The target is a bacterial helix-turn-helix transcriptional regulator, or possibly one domain of it: MTDTVRDIFLAFVRVHILYHAAHERIFGAGMAEELGRHGYTLSPGTLYPLLHRLELEGLLVSESEVVGGKVRKYYVATDRGREVLAEIRPKLSELVGEALPHEPNAAARTKSSRTTRR

The binder is a nanobody, which starts as: QVQLQESGGGLVQAGGSLRLSCAASGRTDDIAVMGWFRQAPGKEREFVTAIIWSGGRTNYADSVKGRFTISRDNAKNTAYLQMNSLKPEDTAVYYCAGSDIAIGWGESYFDYWGQGTQVTVSS

Co-folded model of the target and the binder:
């Protein structure tokens, strides 16, 4: 995979992470599972440095918790992380409008006459 | 870096079976997916099968479904390809491949590659 293609998909991954961390507290394994549901499976050696970087940049915060005798980190978006997610939305909306095919005008679609029974 | 080494290739008669192994070494925390591609003489390299390292979800090319089975042993960082009911058209160099991200099954999404092992199926 080229560096550019990788960077694009990892940018989408970061947006998914911000979204989920803004809506719930989530463990690293839970984040991996959520990304997998969206078609992104990351190795531990890729996912955890990515989470750590987002925390260093002030977009996430983590805390440790003992679950089942093991230390686990969970992640929550900071106020700055939520602001960044909000700033991304209009740009994402604009990109979707250009990157995805347009549906034809609904008025151009032929509809069968309604069968009216009364 | 992740290094991949295939083993188990060889000569087998049609209808026979062969088991390939792919051992990963190096930064094995950088494995999200492992699988096989194959290249017959004069043809493009084609996808055969892959397995998602966590959870074990698999994908198979239509030409091998029901005959080939991929599995993995995470503790040994090794993927296995069981090839049954082999046909002469299965003759190829089989390459183990992997990536730290599983996004799709196309060759361009796999960054780690072994040197290949020859499988020859005789009539």
């Amino acid at each position: 995979m080229t560096d550019t293609v990788r960077d694009i998909f990892l940018a989408f991954v970061r947006v998914h992470i911000l979204y989920h961390a803004a809506h719930e507290r989530i463990f690293g394994a839970g984040m991996a599972e959520e990304l997998g549901r969206h078609g992104y499976t990351l190795s531990p050696g890729t996912l955890y440095p990515l989470l750590h970087r987002l925390e260093l940049e002030g977009l996430l915060v983590s805390e440790s918790e003992v679950v089942g005798g093991k230390v686990r980190k969970y992640y929550v978006a900071t106020d700055r992380g939520r602001e960044v997610l909000a700033e991304i939305r209009p740009k994402l909306s604009e990109l979707v409008g250009e990157a995805l095919p347009h549906e034809p005008n609904a008025a151009a679609r032929t509809k069968s006459s309604r069968t009216t029974r009364r | 870096q992740v290094q991949l080494q295939e083993s188990g290739g060889g000569l087998v008669q049609a209808g026979g079976s062969l088991r390939l192994s792919c051992a990963a070494s190096g930064r094995t925390d950088d494995i999200a997916v492992m699988g096989w591609f194959r290249q017959a003489p004069g043809k493009e390299r084609e996808f055969v099968t892959a397995i998602i390292w966590s959870g074990g979800r698999t994908n198979y090319a239509d030409s091998v479904k029901g005959r080939f089975t991929i599995s993995r042993d995470n503790a040994k960082n090794t993927a296995y390809l069981q090839m049954n009911s082999l046909k002469p058209e299965d003759t190829a160099v089989y390459y183990c491949a992997g990536s730290d991200i599983a996004i799709g099954w196309g060759e361009s999404y796999f960054d780690y590659w072994g040197q290949g092992t020859q499988v020859t199926v005789s009539s």

Residues are numbered sequentially along each chain, not by an antibody scheme. Every structure here, and the effect of every mutation, is computed rather than measured.

The site comprises the target's helical residues R6, F9, L10, V13, P44, G45 and T46, its strand residues Y40, T41 and L42, and its loop residues M1, G39 and S43.

The nanobody meets it mainly through CDR3. There D100 forms a salt bridge with the target's R6 and hydrogen bonds with S43 and T46, while I101 rests against L10, L42 and T46. The binder's A102 pairs backbones with the target's T41, and its I103, S108, Y109 and D111 gather around the target's M1. CDR1 contributes D29 and A32, and CDR2 contributes I52. This design is the first baseline, and each step is compared with the best design so far. All mutations are in the binder.

Problem: What does G55→S + G106→T + Y109→S do to CDR2 and CDR3?

Solution: The predicted effect is strongly negative, and no reliable complex emerges. Neither glycine has a steady contact, while Y109 lies against the target's M1. Losing the ring or restricting a flexible loop could be responsible.

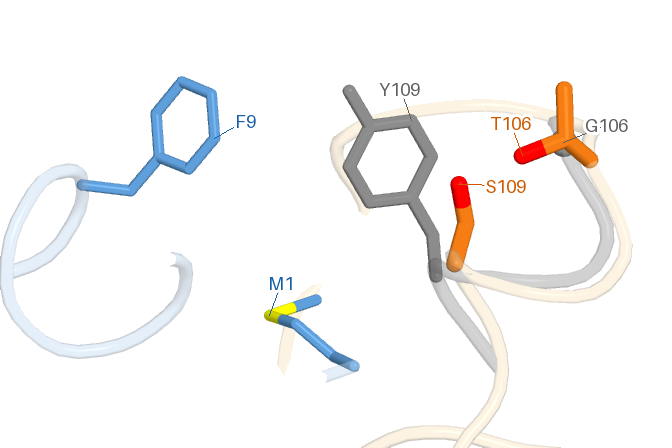
Y109→S and G106→T near the target's M1 and F9, with old side chains gray, new ones orange and target residues blue. Throughout, dashed lines are the polar contacts of just the one model drawn; the description keeps to bonds found in a majority of the models.

Problem: How does I52→Y + D111→V fare?

Solution: It is a far poorer predicted binder. Y52 leans on the target's T41, as isoleucine does. V111 still touches the target's M1, but a hydrocarbon side chain cannot replace aspartate's hydrogen bond to that backbone. That loss or tyrosine's bulk may contribute.

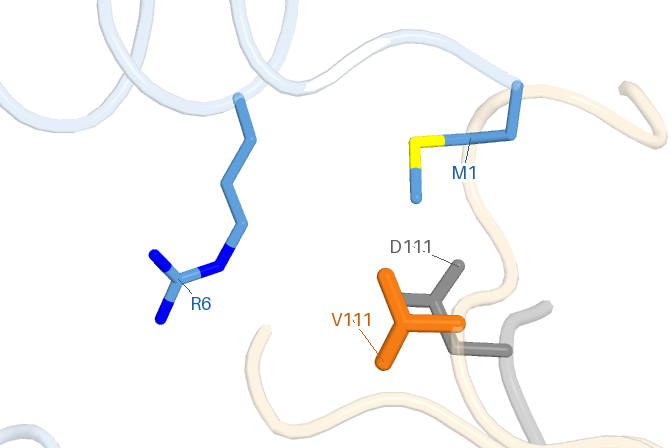
D111→V with the target's M1 and R6.

Problem: What follows from I31→V + Y109→S + D111→E?

Solution: The step is predicted to be very harmful, leaving the binder's placement uncertain. I31 in CDR1 only grazes the target's S43, whereas Y109 and D111 both hold its M1. Disturbing those two together is a plausible cause, though none of the three is tested alone.

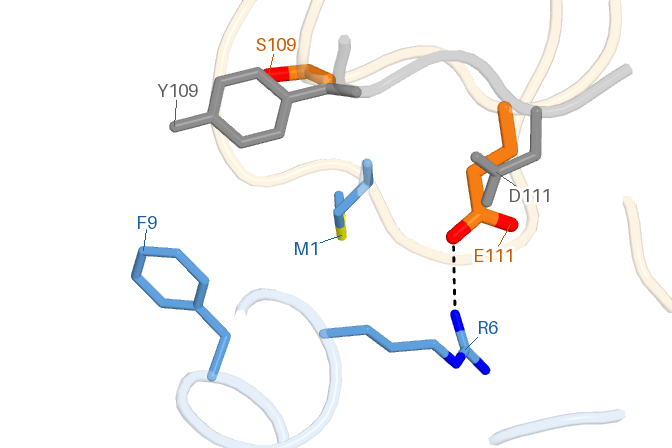
D111→E and Y109→S with the target's M1, R6 and F9.

Problem: What happens with I52→N + A102→L?

Solution: The pair is predicted to be harmless, but no real improvement, so the baseline stays. N52 trades nonpolar contact with the target's T41 for a hydrogen bond. L102 keeps alanine's backbone bond to T41 and adds side-chain packing. Threonine has both a hydroxyl and a methyl group, so it can suit either kind of partner.

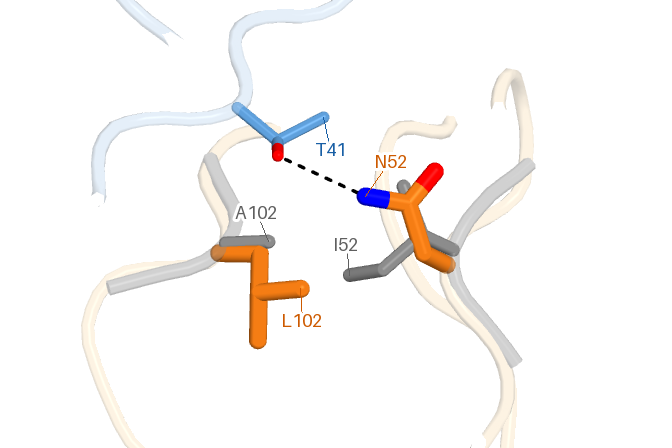
A102→L and I52→N around the target's T41.

Problem: Where does I52→L + D111→P leave the design?

Solution: It is a poorer predicted binder. L52 preserves the contact with the target's T41, but P111 gives up both the hydrogen bond and the packing at its M1. Since this costs less than I52→Y + D111→V, the missing bond alone probably cannot explain that larger drop.

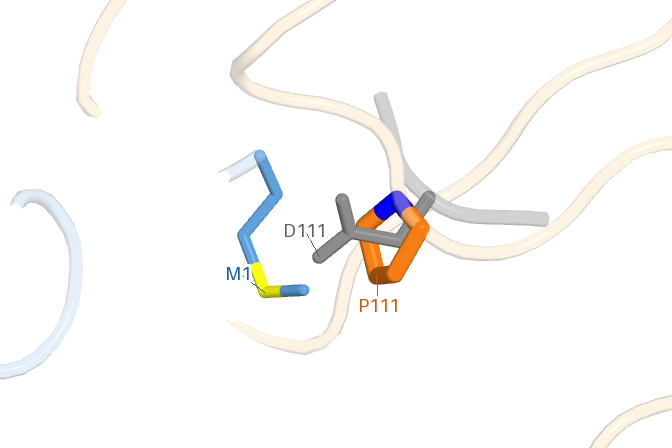
D111→P with the target's M1.

Problem: What comes of D29→W + D30→L + I31→N + I103→Q, mostly in CDR1?

Solution: The predicted effect is sharply negative, with no dependable binding mode. In the baseline, D29 hydrogen bonds with the target's S43 and G45, while D30 and I31 only skim the surface. I103 sits against the target's M1 and F9, nonpolar neighbours that may suit glutamine poorly. The bulkier CDR1 could equally be at fault.

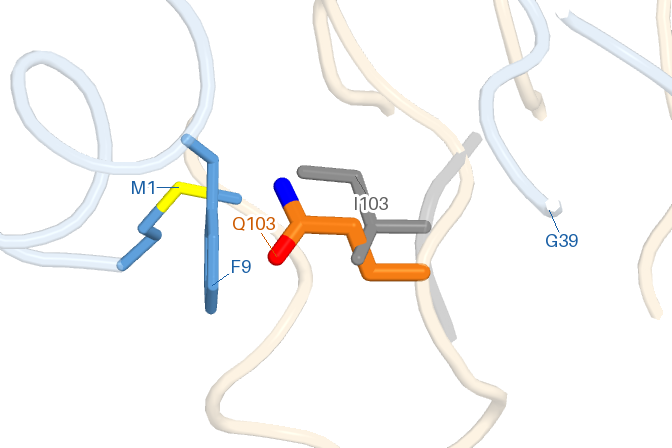
I103→Q with the target's M1, F9 and G39.

Problem: What is the effect of I52→A + D100→T + S108→D + Y109→F?

Solution: It is predicted to be very harmful, and the complex cannot be modelled with confidence. Threonine lacks the charge D100 uses to pair with the target's R6, making it a natural suspect. But the step also shrinks the side chain against the target's T41 and alters two residues touching its M1.

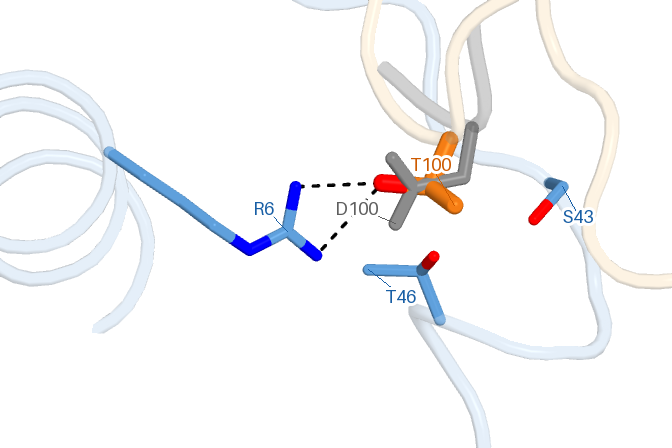
D100→T with the target's R6, S43 and T46.

Problem: How does CDR1 respond to D29→H + I31→T?

Solution: The predicted effect is negative. H29 only brushes the target's S43, P44 and G45, losing both of aspartate's hydrogen bonds, while T31 stays as marginal as isoleucine. The lost bonds involve backbone atoms, which suggests that the larger ring shifts the loop.

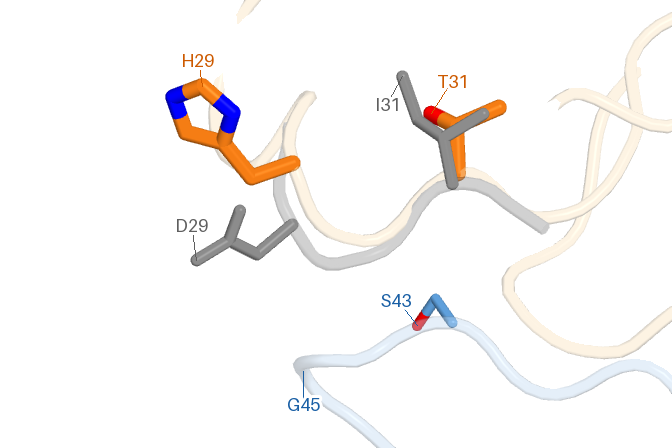
D29→H and I31→T with the target's S43 and G45.

Problem: What does I103→L + S108→N + D111→G do to CDR3?

Solution: The result is a poorer predicted binder. L103 keeps the target's M1 and F9 and adds Y40, and N108 retains the backbone bond to M1, but G111 almost lets go of it. Other binder residues adjust: I101 and F110 engage the target's M1 and A102 packs against T41, while I101 loses L10 and A32 loses T41. The new contacts apparently fail to repay the lost ones.

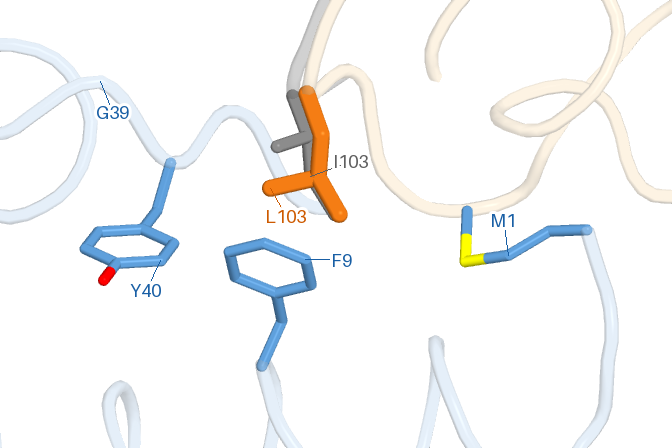
I103→L with the target's M1, F9, G39 and Y40.

Problem: How does I31→L + D100→E + S108→D + F110→L compare?

Solution: It is a much poorer predicted binder, with no trustworthy arrangement. I31 and F110 are peripheral, and S108 pairs backbones with the target's M1. Glutamate keeps D100's charge, but its extra carbon may spoil the fit to the target's R6 and T46. S108→D, present in another large drop, is also a suspect.

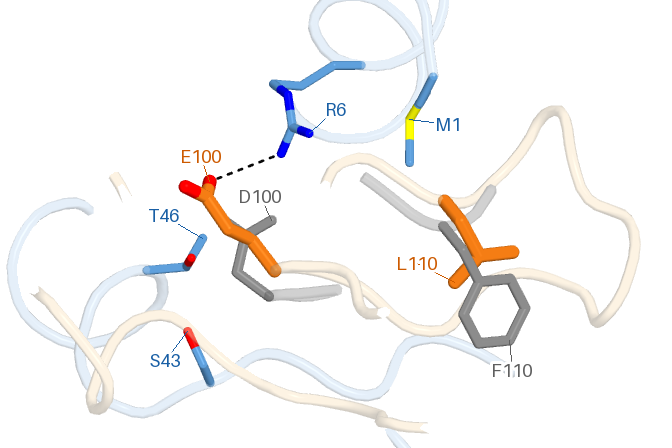
D100→E and F110→L with the target's M1, R6, S43 and T46.

Problem: What results from D100→N + I101→E + D111→L?

Solution: The predicted effect is heavily negative, and the binder finds no convincing position. Asparagine cannot form a salt bridge with the target's R6, and leucine cannot hydrogen bond to its M1 through the side chain. Glutamate at 101 would put a charge against the target's nonpolar L10 and L42, which is usually costly.

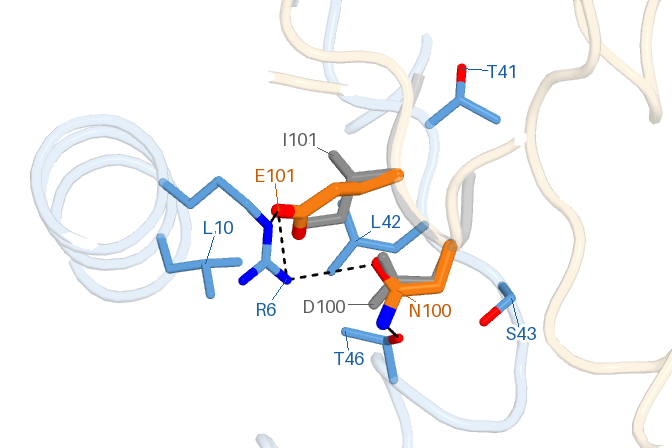
D100→N and I101→E with the target's R6, L10, T41, L42, S43 and T46.

Problem: What about I52→L + D100→E + I101→V + D111→E?

Solution: These mutations are predicted to be very harmful, again giving no reliable complex. Each preserves chemical character, yet the acid facing the target's R6 lengthens and the side chain against its L10 and L42 shortens. Exact size may matter here as well as chemistry.

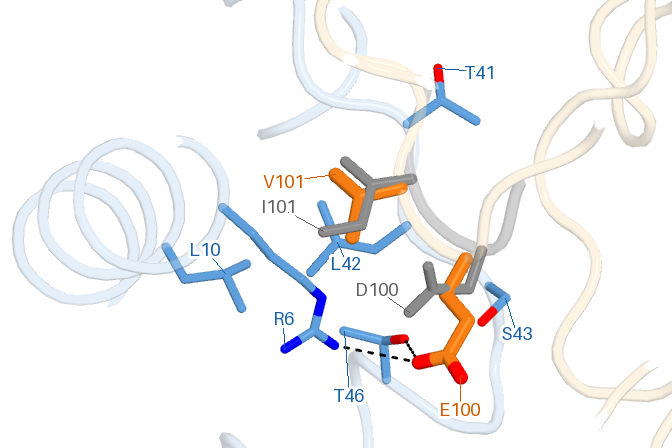
D100→E and I101→V with the target's R6, L10, T41, L42, S43 and T46.

Problem: What does I101→F + D111→E bring?

Solution: The predicted effect is positive, and both mutations enter the baseline. Where isoleucine touches the target's L10, L42 and T46, F101 reaches M1, R6, F9, L10, V13, Y40 and L42, apparently filling a largely hydrophobic pocket. E111 exchanges its hold on the target's M1 for a salt bridge with R6. The binder's D100 gains a backbone hydrogen bond with T46, and its I103 leaves M1. Either mutation, or both, may supply the gain.

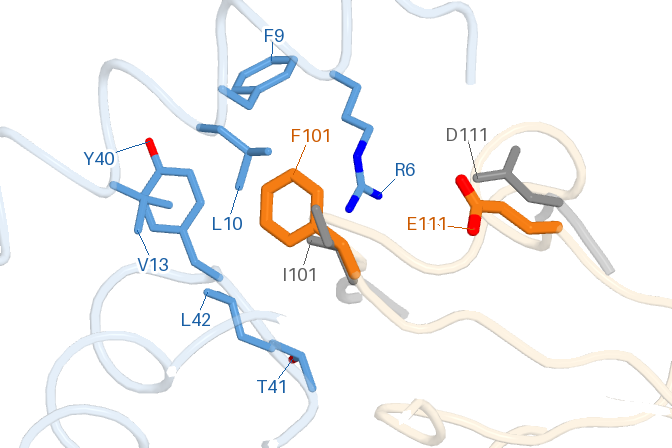
I101→F and D111→E with the target's R6, F9, L10, V13, Y40, T41 and L42.

Problem: On this baseline, how does D29→N + G55→S + G104→N + Y109→S fare?

Solution: It is a better predicted binder, and all four carry forward. N29, close to aspartate in shape, keeps the bonds to the target's S43 and G45. S55 and N104, like the glycines, make no lasting contact, and S109 nearly releases the target's M1. These contacts do not explain the gain. G55→S and Y109→S both appear in earlier losses, so their effect may depend on the surrounding sequence.

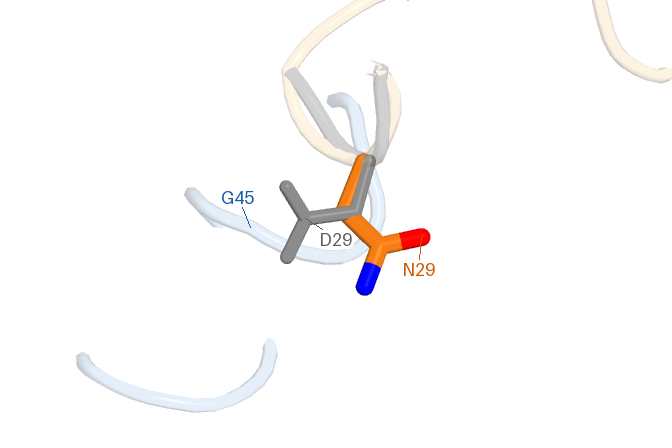
D29→N with the target's G45.

Problem: What follows from I52→K + S99→G + G106→S?

Solution: The step is predicted to be helpful and becomes the baseline. K52 keeps the packing against the target's T41 and adds a hydrogen bond, as suits a long carbon chain with a polar tip. Positions 99 and 106 make no steady contact before or after, but the binder's N104 now pairs backbones with the target's G39. CDR3 may have settled differently, so lysine cannot take sole credit.

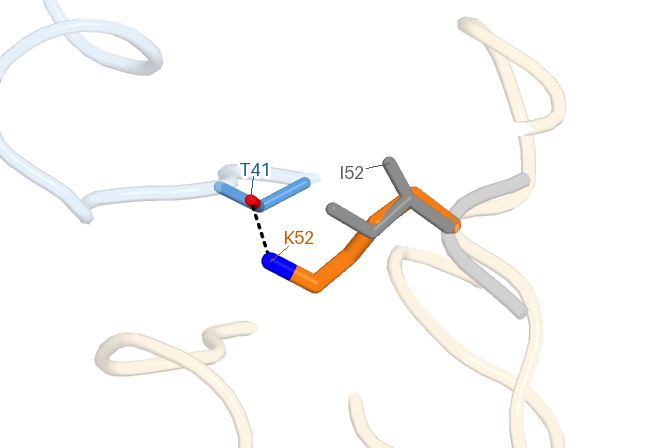
I52→K with the target's T41.

This last baseline is the best design overall, a far better predicted binder than the start, with a confidently modelled interface: QVQLQESGGGLVQAGGSLRLSCAASGRTNDIAVMGWFRQAPGKEREFVTAIKWSSGRTNYADSVKGRFTISRDNAKNTAYLQMNSLKPEDTAVYYCAGGDFAINWSESSFEYWGQGTQVTVSS

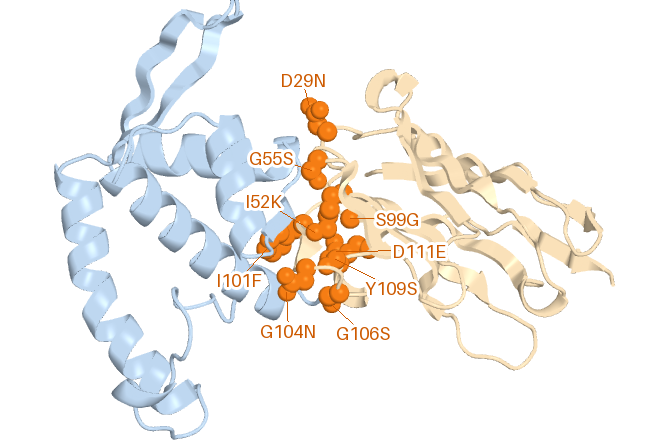
The final complex, with the target pale blue, the binder pale orange and side chains that differ from the start as orange spheres.

For this target, the predictions favor an interface centred on CDR3: aspartate at 100 to pair with the target's R6 and T46, a large aromatic at 101 for the pocket around F9, L10 and L42, and a nonpolar residue at 103 against M1 and F9. The backbones at 100, 102 and 104 should stay free to bond with the target's S43, T41 and G39. Around this core they favor aspartate or asparagine at 29, an acid at 111, and a side chain at 52 that can both pack against and hydrogen bond to the target's T41.

They discourage replacing D100, shrinking or charging 101, placing a bulky ring at 29 or 52, and removing the acid at 111. Each of these is seen only alongside other mutations, so the warnings remain inferences.